# Variants of a minibinder against a putative transcriptional regulator

The target is a putative transcriptional regulator from Eubacteriales, or possibly one domain of it.

Target sequence: MIRIKILNILENKNKSLNWLSMEAKIPYNTIWKLANNKTEGVKFEIINKICSVLDCRVGDIIEYIPDTDKN

Starting binder sequence: SAALLKKTALKIFKRGLEIAKKLKDKAGPKARKIVQKHVKTYEQYIEVLEEVESLKDILQITRDFITATKMMIRELKELAAQ

Backbone model:
Amino acid sequence: MIRIKILNILENKNKSLNWLSMEAKIPYNTIWKLANNKTEGVKFEIINKICSVLDCRVGDIIEYIPDTDKN
Amino acid sequence: SAALLKKTALKIFKRGLEIAKKLKDKAGPKARKIVQKHVKTYEQYIEVLEEVESLKDILQITRDFITATKMMIRELKELAAQ
């Protein structure tokens, strides 16, 4: 599955989702849905803006979690 | 309850939006620009709040609303000090 880790990064930086919305110039409703896994997709431009403001890599905000199955 | 908190938060957010719109209409060009940015944000907070049901989500959006209001006030104070 794909997990969005934006809230974790913001917590570590002591920043709010609203701060990110304003700094990245992304509408709050858009970034709220993304950060809370309420969207089916995201434009590459949105990812670019978030990584730029947070000074991070795409892999820091998007994670593939394989089915680790049964052990 | 989550339903009561949501109803109360919606009243507060809508009142805050109303006040911001009135301030925008009366503000000079520089202050209007600051306030208009926050008016757009308040509209989006209300939209999200109307869609959510959980106490956790309501509290998260409420904290963001409060933070945004503090930011707007800080920006306006900084402008006035120039």

No binding was measured, so every structure and outcome here comes from a structure prediction model.

## I to Y at position 61

What happens when the binder's I61, on helix 3, becomes a bulky aromatic residue?

Prediction: The change is disfavored by the calculation. I61 rests against the target's W32, whereas with tyrosine the model finds no reliable placement for the binder. The larger ring may not fit this space. The starting design remains the running best.

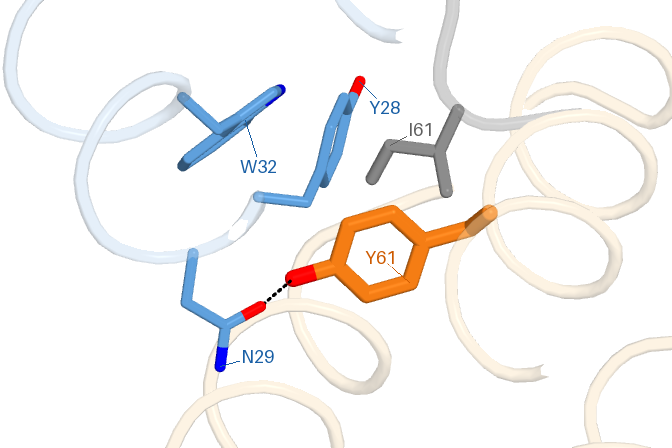
I to Y at position 61, with the old side chain gray, the new one orange and target residues Y28, N29 and W32 blue. Dashes in these pictures mark polar contacts in a single prediction; a bond that most other predictions lack is treated as absent in the text.

## Q to N at position 44

Does it matter if the binder's Q44, on helix 2, keeps its amide but loses a carbon?

Prediction: The change is predicted to be beneficial, and N44 joins the running best. Q44 lies against the target's P27, Y28 and N29 and hydrogen-bonds to the backbone of Y28 and N29, while N44 touches only N29.

The binder shifts. Its E47 gains a salt bridge to target K33 as E51 loses one and settles against target W32, and its H38 and D57 leave target M22 and W32, respectively. The shorter side chain may let the helix seat better overall.

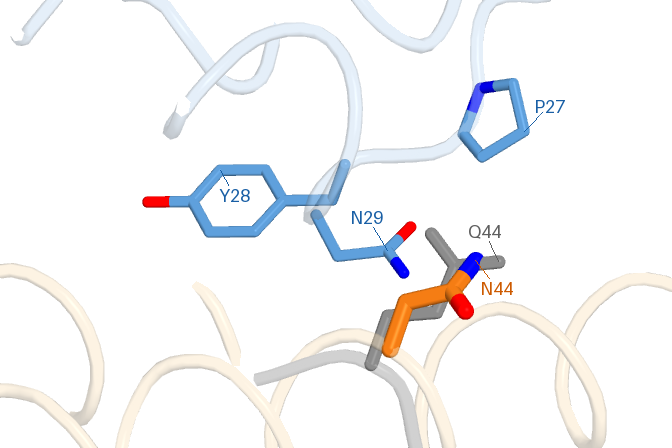
Q to N at position 44, beside target P27, Y28 and N29.

## E to S at position 51

How does the binder fare with a small, uncharged serine at this spot on helix 2?

Prediction: Serine is predicted to diminish binding, so E51 stays. Glutamate leans on the target's W32, and without it the modelled complex becomes uncertain. Serine gives up both reach and negative charge, and either could matter near target W32 and K33.

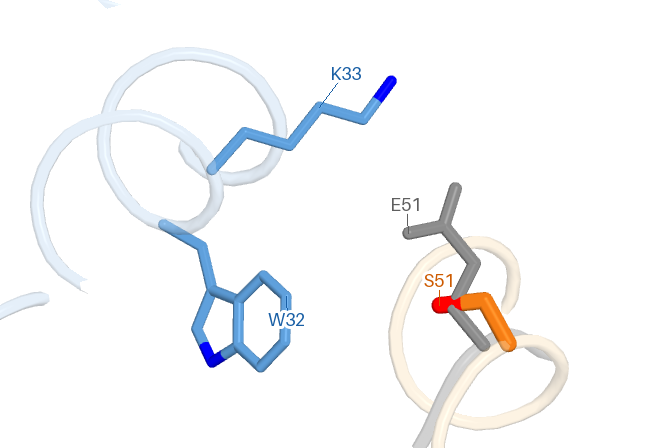
E to S at position 51, with target W32 and K33.

## V to I at position 48

What does an extra carbon do at the binder's V48, on helix 2?

Prediction: The calculation disfavors it, and V48 is kept. Valine nestles among the target's Y28, N29 and W32, while isoleucine trades Y28 for K33.

The binder moves, bringing H38 and T41 onto target M22 and D57 onto target W32, but losing the E47 salt bridge and the contact between E51 and W32. Valine's smaller size seems to suit this site better.

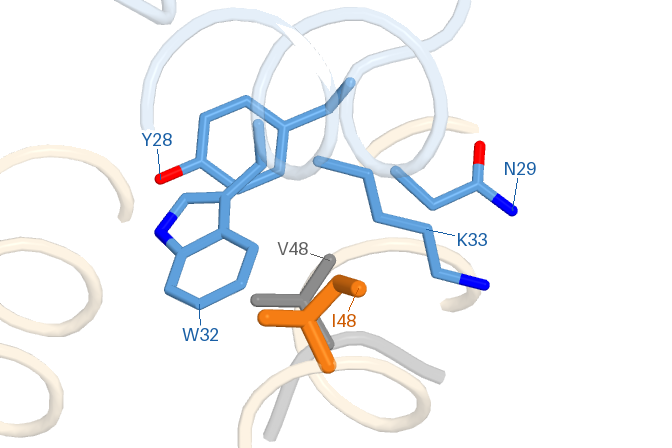
V to I at position 48, among target Y28, N29, W32 and K33.

## E to L at position 47 and I to S at position 61

What if binder helix 2 gains a hydrophobic side chain while helix 3 loses one?

Prediction: The pair is predicted to be severely damaging, and neither change is kept. In the running best, E47 hydrogen-bonds to target N29 and pairs with the charge of target K33, while I61 now sits against target Y28. The variant cannot be docked with confidence. Lost polar bonds and lost hydrophobic contact could both contribute, but this variant cannot separate them.

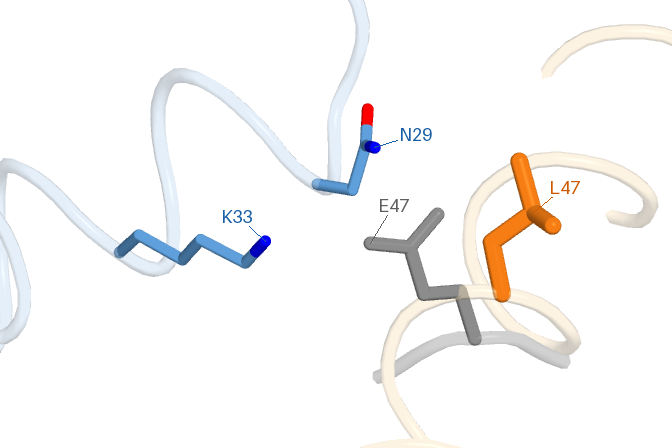
E to L at position 47, with target N29 and K33.

## T to S at position 67

Does removing a methyl group from the binder's T67, on helix 3, make a difference?

Prediction: The change is predicted to be deleterious, so T67 remains. Threonine has no consistent contact with the target, yet serine leaves the binder's placement in doubt. The contacts do not explain this result.

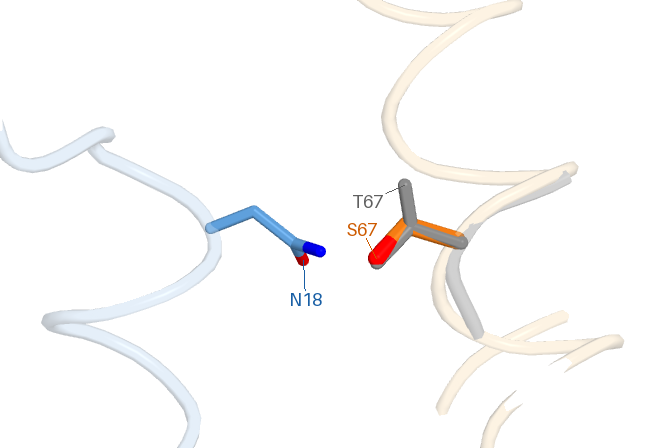
T to S at position 67, near target N18, with the variant laid onto the earlier design's pose.

## E to L at position 51

How does a hydrophobic leucine compare with the binder's E51?

Prediction: Leucine is disfavored by the calculation and is dropped. E51 touches the target's W32, and leucine often makes a good partner for tryptophan, but here no dependable arrangement emerges. Since serine also fares worse, the charge of glutamate may count as well as its length.

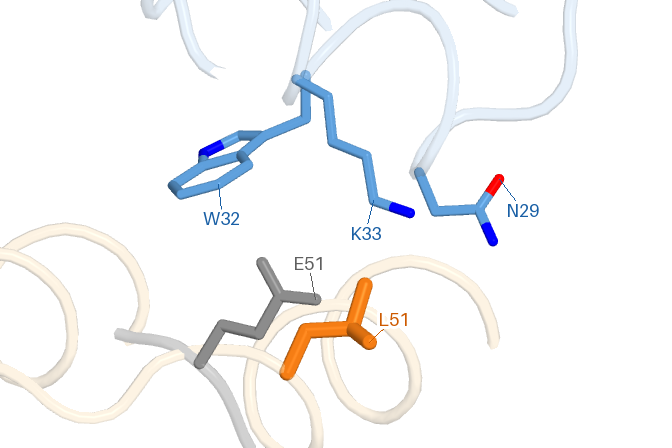
E to L at position 51, near target N29, W32 and K33.

## D to F at position 64

What follows when the binder's D64, on helix 3, exchanges its carboxylate for a ring?

Prediction: This variant is predicted to diminish binding, leaving the running best unchanged. D64 touches target N18 and hydrogen-bonds to target Y28. Phenylalanine cannot make that bond and only grazes target Y28 and W32.

The binder repositions, with T41 replacing Y45 as a hydrogen-bond partner of target N18, and E51 replacing E47 at target K33. The ring apparently offers too little to make up for the lost polar contact.

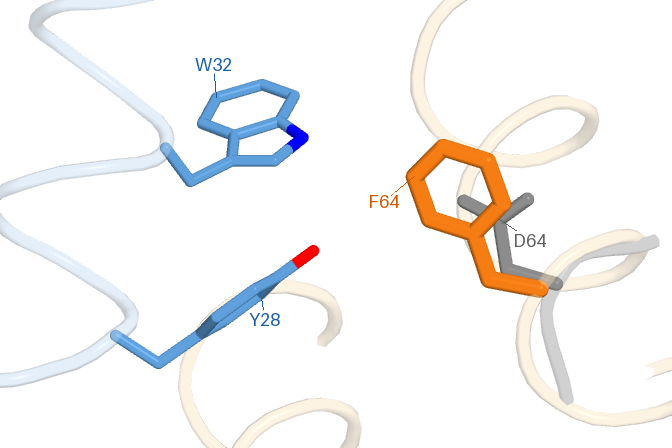
D to F at position 64, with target Y28 and W32 and the old binder laid onto the new pose.

## D to A at position 64

And what does a small alanine do at the same binder position?

Prediction: Alanine is predicted to be deleterious, so D64 is retained. A64 makes no lasting contact with the target. The binder shifts again, and its T41 again takes over from Y45 in bonding to target N18. With both a large and a small replacement disfavored, the likely common cause is the missing hydrogen bond to target Y28.

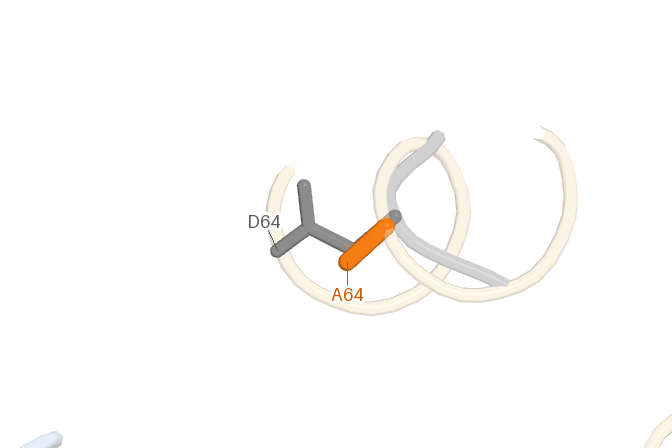
D to A at position 64, with the old binder laid onto the new pose and no target residue close enough to draw.

## E to L at position 47

What does leucine do at binder position 47 when I61 is left in place?

Prediction: On its own, the change is predicted to be damaging, and it is not kept. Leucine can form neither the hydrogen bond to target N29 nor the salt bridge to target K33, and the model cannot settle the complex. The penalty is smaller than for the earlier pair, which suggests that S61 adds harm there.

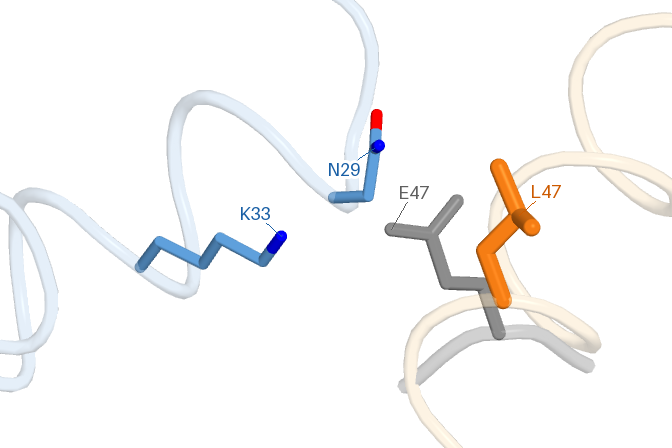
E to L at position 47, beside target N29 and K33.

## V to F at position 52

How does the design respond to a larger hydrophobic residue in the loop after binder helix 2?

Prediction: The calculation strongly disfavors it, and V52 stays. Valine lies against the target's W32. Although aromatic rings can stack, phenylalanine yields no trustworthy placement, perhaps because there is room only for a compact side chain.

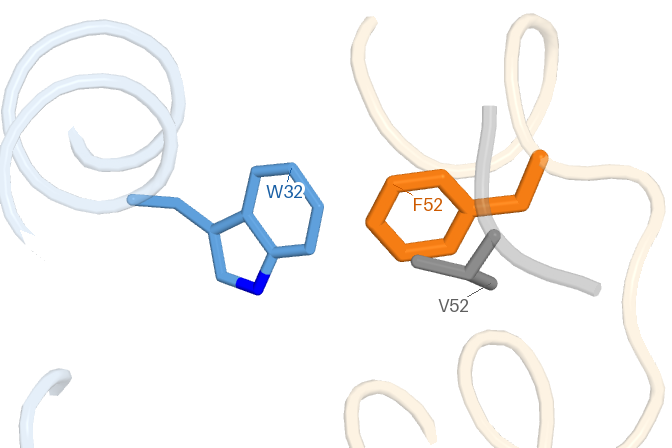
V to F at position 52, next to target W32.

## E to Q at position 43

What is the effect of removing the negative charge from the binder's E43, on helix 2?

Prediction: The change is predicted to be neutral and is not carried forward. Neither glutamate nor glutamine keeps in contact with the target, so this charge appears to matter little to the interface.

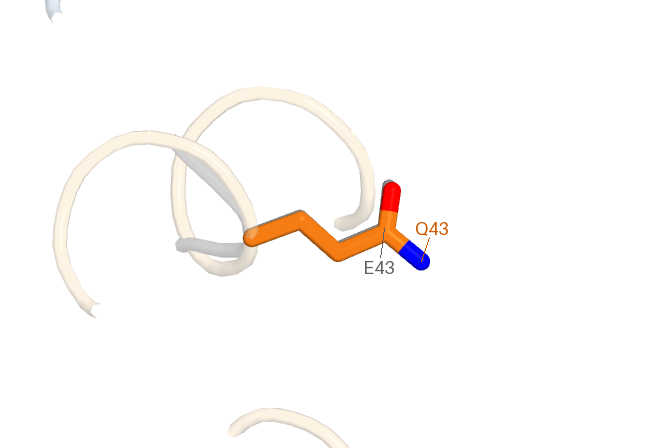
E to Q at position 43, with no target residue near enough to show.

## E to R at position 47

What happens when the charge at binder position 47 is reversed?

Prediction: Arginine is predicted to diminish binding sharply, so E47 is kept. Glutamate bonds to the target's N29 and K33, while the arginine variant has no well-defined position on the target. A positive charge would be expected to repel K33, which may be why arginine costs more than uncharged leucine.

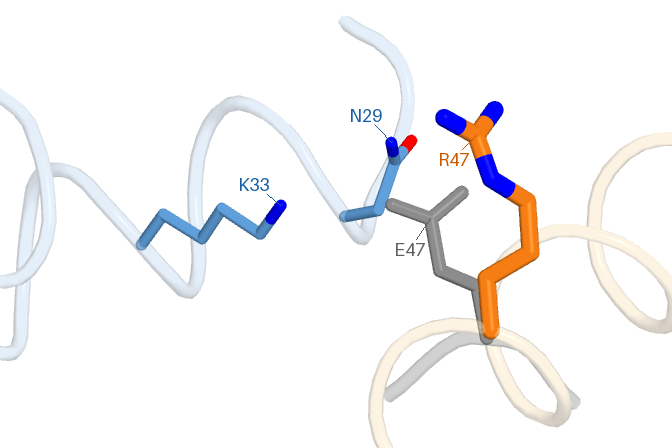
E to R at position 47, with target N29 and K33.

## Y to F at position 45

How much does the hydroxyl of the binder's Y45, on helix 2, matter?

Prediction: Its removal is predicted to be tolerated, with no clear gain, and the running best keeps Y45. Tyrosine hydrogen-bonds to target N18 and rests on target Y28. Phenylalanine loses the bond but touches both residues.

As the binder shifts, H38 and T41 reach target M22, and E51 leaves target W32 for a salt bridge with target K33. The hydrogen bond seems dispensable, or the new contacts offset its loss.

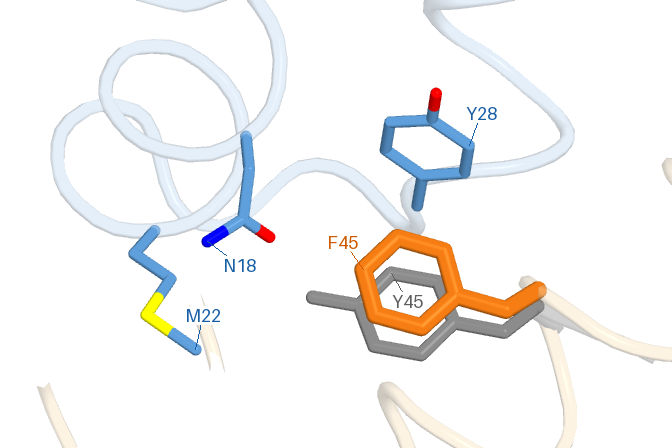
Y to F at position 45, with target N18, M22 and Y28.

## T to H at position 41

What does an imidazole ring do in place of the binder's short T41, on helix 2?

Prediction: The change is predicted to boost binding greatly, and this variant becomes the running best. T41 has no persistent contact with the target, whereas H41 reaches the target's M22. Elsewhere, binder D64 gains close contact with target Y28, and E51 comes off target W32. Methionine often sits well against flat rings, so histidine probably fills a gap that threonine leaves open.

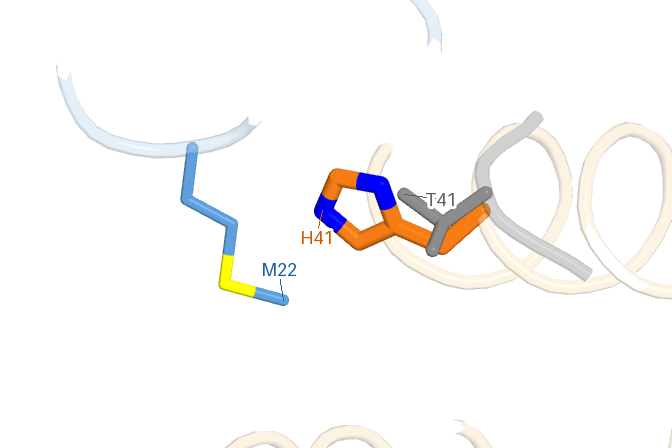
T to H at position 41, beside target M22.

## R to K at position 32

Does exchanging one positive side chain for another at the binder's R32, on helix 2, have an effect?

Prediction: Lysine is predicted to be neutral, and R32 stays. Neither residue engages the target steadily, and the charge is preserved, which is consistent with so little difference.

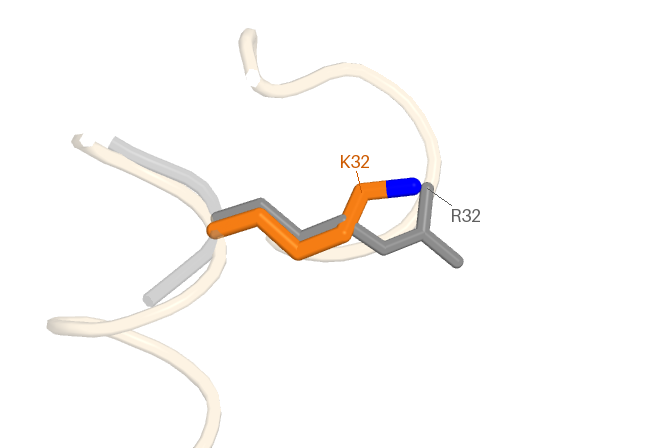
R to K at position 32, with no target residue close enough to appear.

## E to I at position 51 and I to L at position 61

What comes of making binder position 51 hydrophobic while moving the branch in the side chain at 61?

Prediction: Together the changes are disfavored by the calculation, and both are dropped. In the running best, E51 only brushes target K33, and I61 only brushes target Y28. I51 makes fuller contact with target W32, as does L61 with Y28, while binder D64 no longer presses against Y28. That loss or the missing charge may outweigh the new contacts, though neither change can be blamed alone.

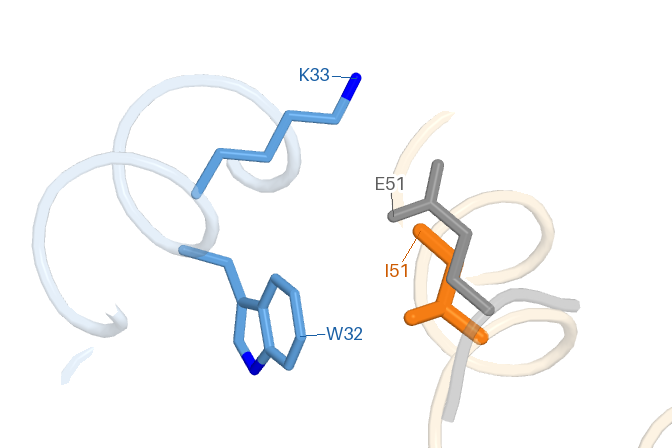
E to I at position 51, with target W32 and K33.

## I to F at position 61

How does an aromatic ring without a hydroxyl fare at binder position 61?

Prediction: Phenylalanine is predicted to be highly deleterious, so I61 remains. Isoleucine makes only glancing contact with target Y28, yet the ring leaves the model unable to place the binder reliably. Tyrosine is also disfavored here in the starting design, which suggests that this site suits the shape of isoleucine better than a ring.

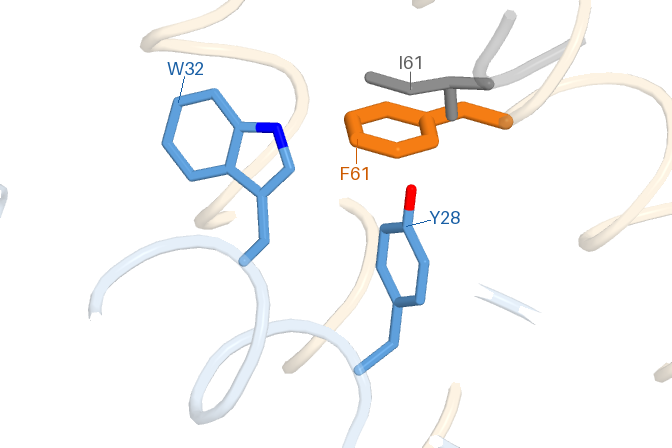
I to F at position 61, near target Y28 and W32.

## H to Y at position 38 and Y to L at position 45

What happens when binder helix 2 gains a tyrosine at one position and gives one up two turns along?

Prediction: The pair is predicted to be highly advantageous, and both changes enter the running best. H38 has no regular target partner, while Y38 lies against the target's M22. L45 keeps the contact with target Y28 but gives up target N18.

Binder H41 now touches and hydrogen-bonds to N18, and binder K37 reaches M22. In exchange, binder E47 loses its salt bridge to target K33, and binder M71 leaves M22. Tyrosine may cover M22 better while leucine makes room for H41, but the gain cannot be assigned to either change alone.

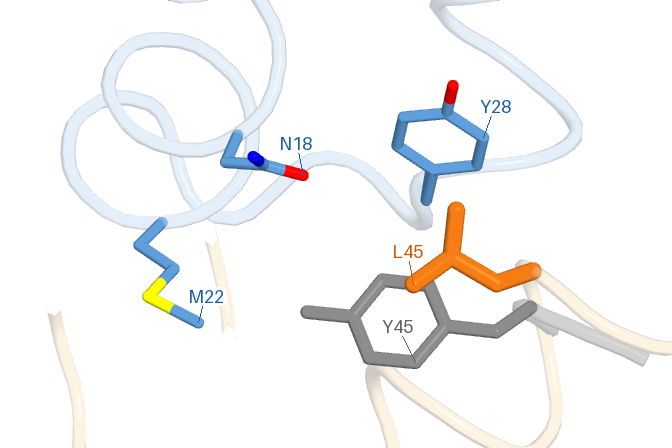
Y to L at position 45, with target N18, M22 and Y28.

## What this target wants from a binder

The overall best design carries H to Y at position 38, T to H at position 41, Q to N at position 44 and Y to L at position 45. The calculation strongly favors it over the start and models its interface with confidence.

Final binder sequence: SAALLKKTALKIFKRGLEIAKKLKDKAGPKARKIVQKYVKHYENLIEVLEEVESLKDILQITRDFITATKMMIRELKELAAQ

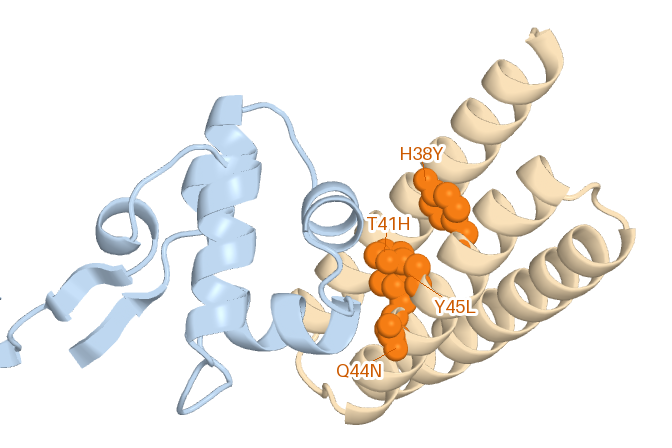
The whole final complex, with the target pale blue, the binder pale orange and the side chains that differ from the start shown as orange spheres.

The predictions favor a binder that covers the target's M22, Y28 and W32. At M22 they favor rings, namely histidine at binder position 41, which also bonds to target N18, and tyrosine at 38, tested only alongside leucine at 45. Around Y28 and W32 they favor modestly sized side chains: asparagine at 44, valine at 48 and 52, and isoleucine at 61, with L45 also resting on Y28.

Acidic binder residues are favored around these contacts. In the final model, E47 hydrogen-bonds to target N29, E51 forms a salt bridge with target K33, and D64 hydrogen-bonds to target Y28 and N18. The binder's D57 and Q60 also meet target W32, D57 pairs with target K38, and binder K37 and M71 touch the target helix carrying N18 and M22, though no variant tests these positions.

The predictions argue against aromatic rings at binder positions 52 and 61, extra bulk at 48, and removing the acids at 47, 51 and 64, especially by reversing the charge at 47. They also favor keeping T67, for reasons the contacts do not reveal, while conservative changes away from the target, at 32 and 43, are predicted to be tolerated.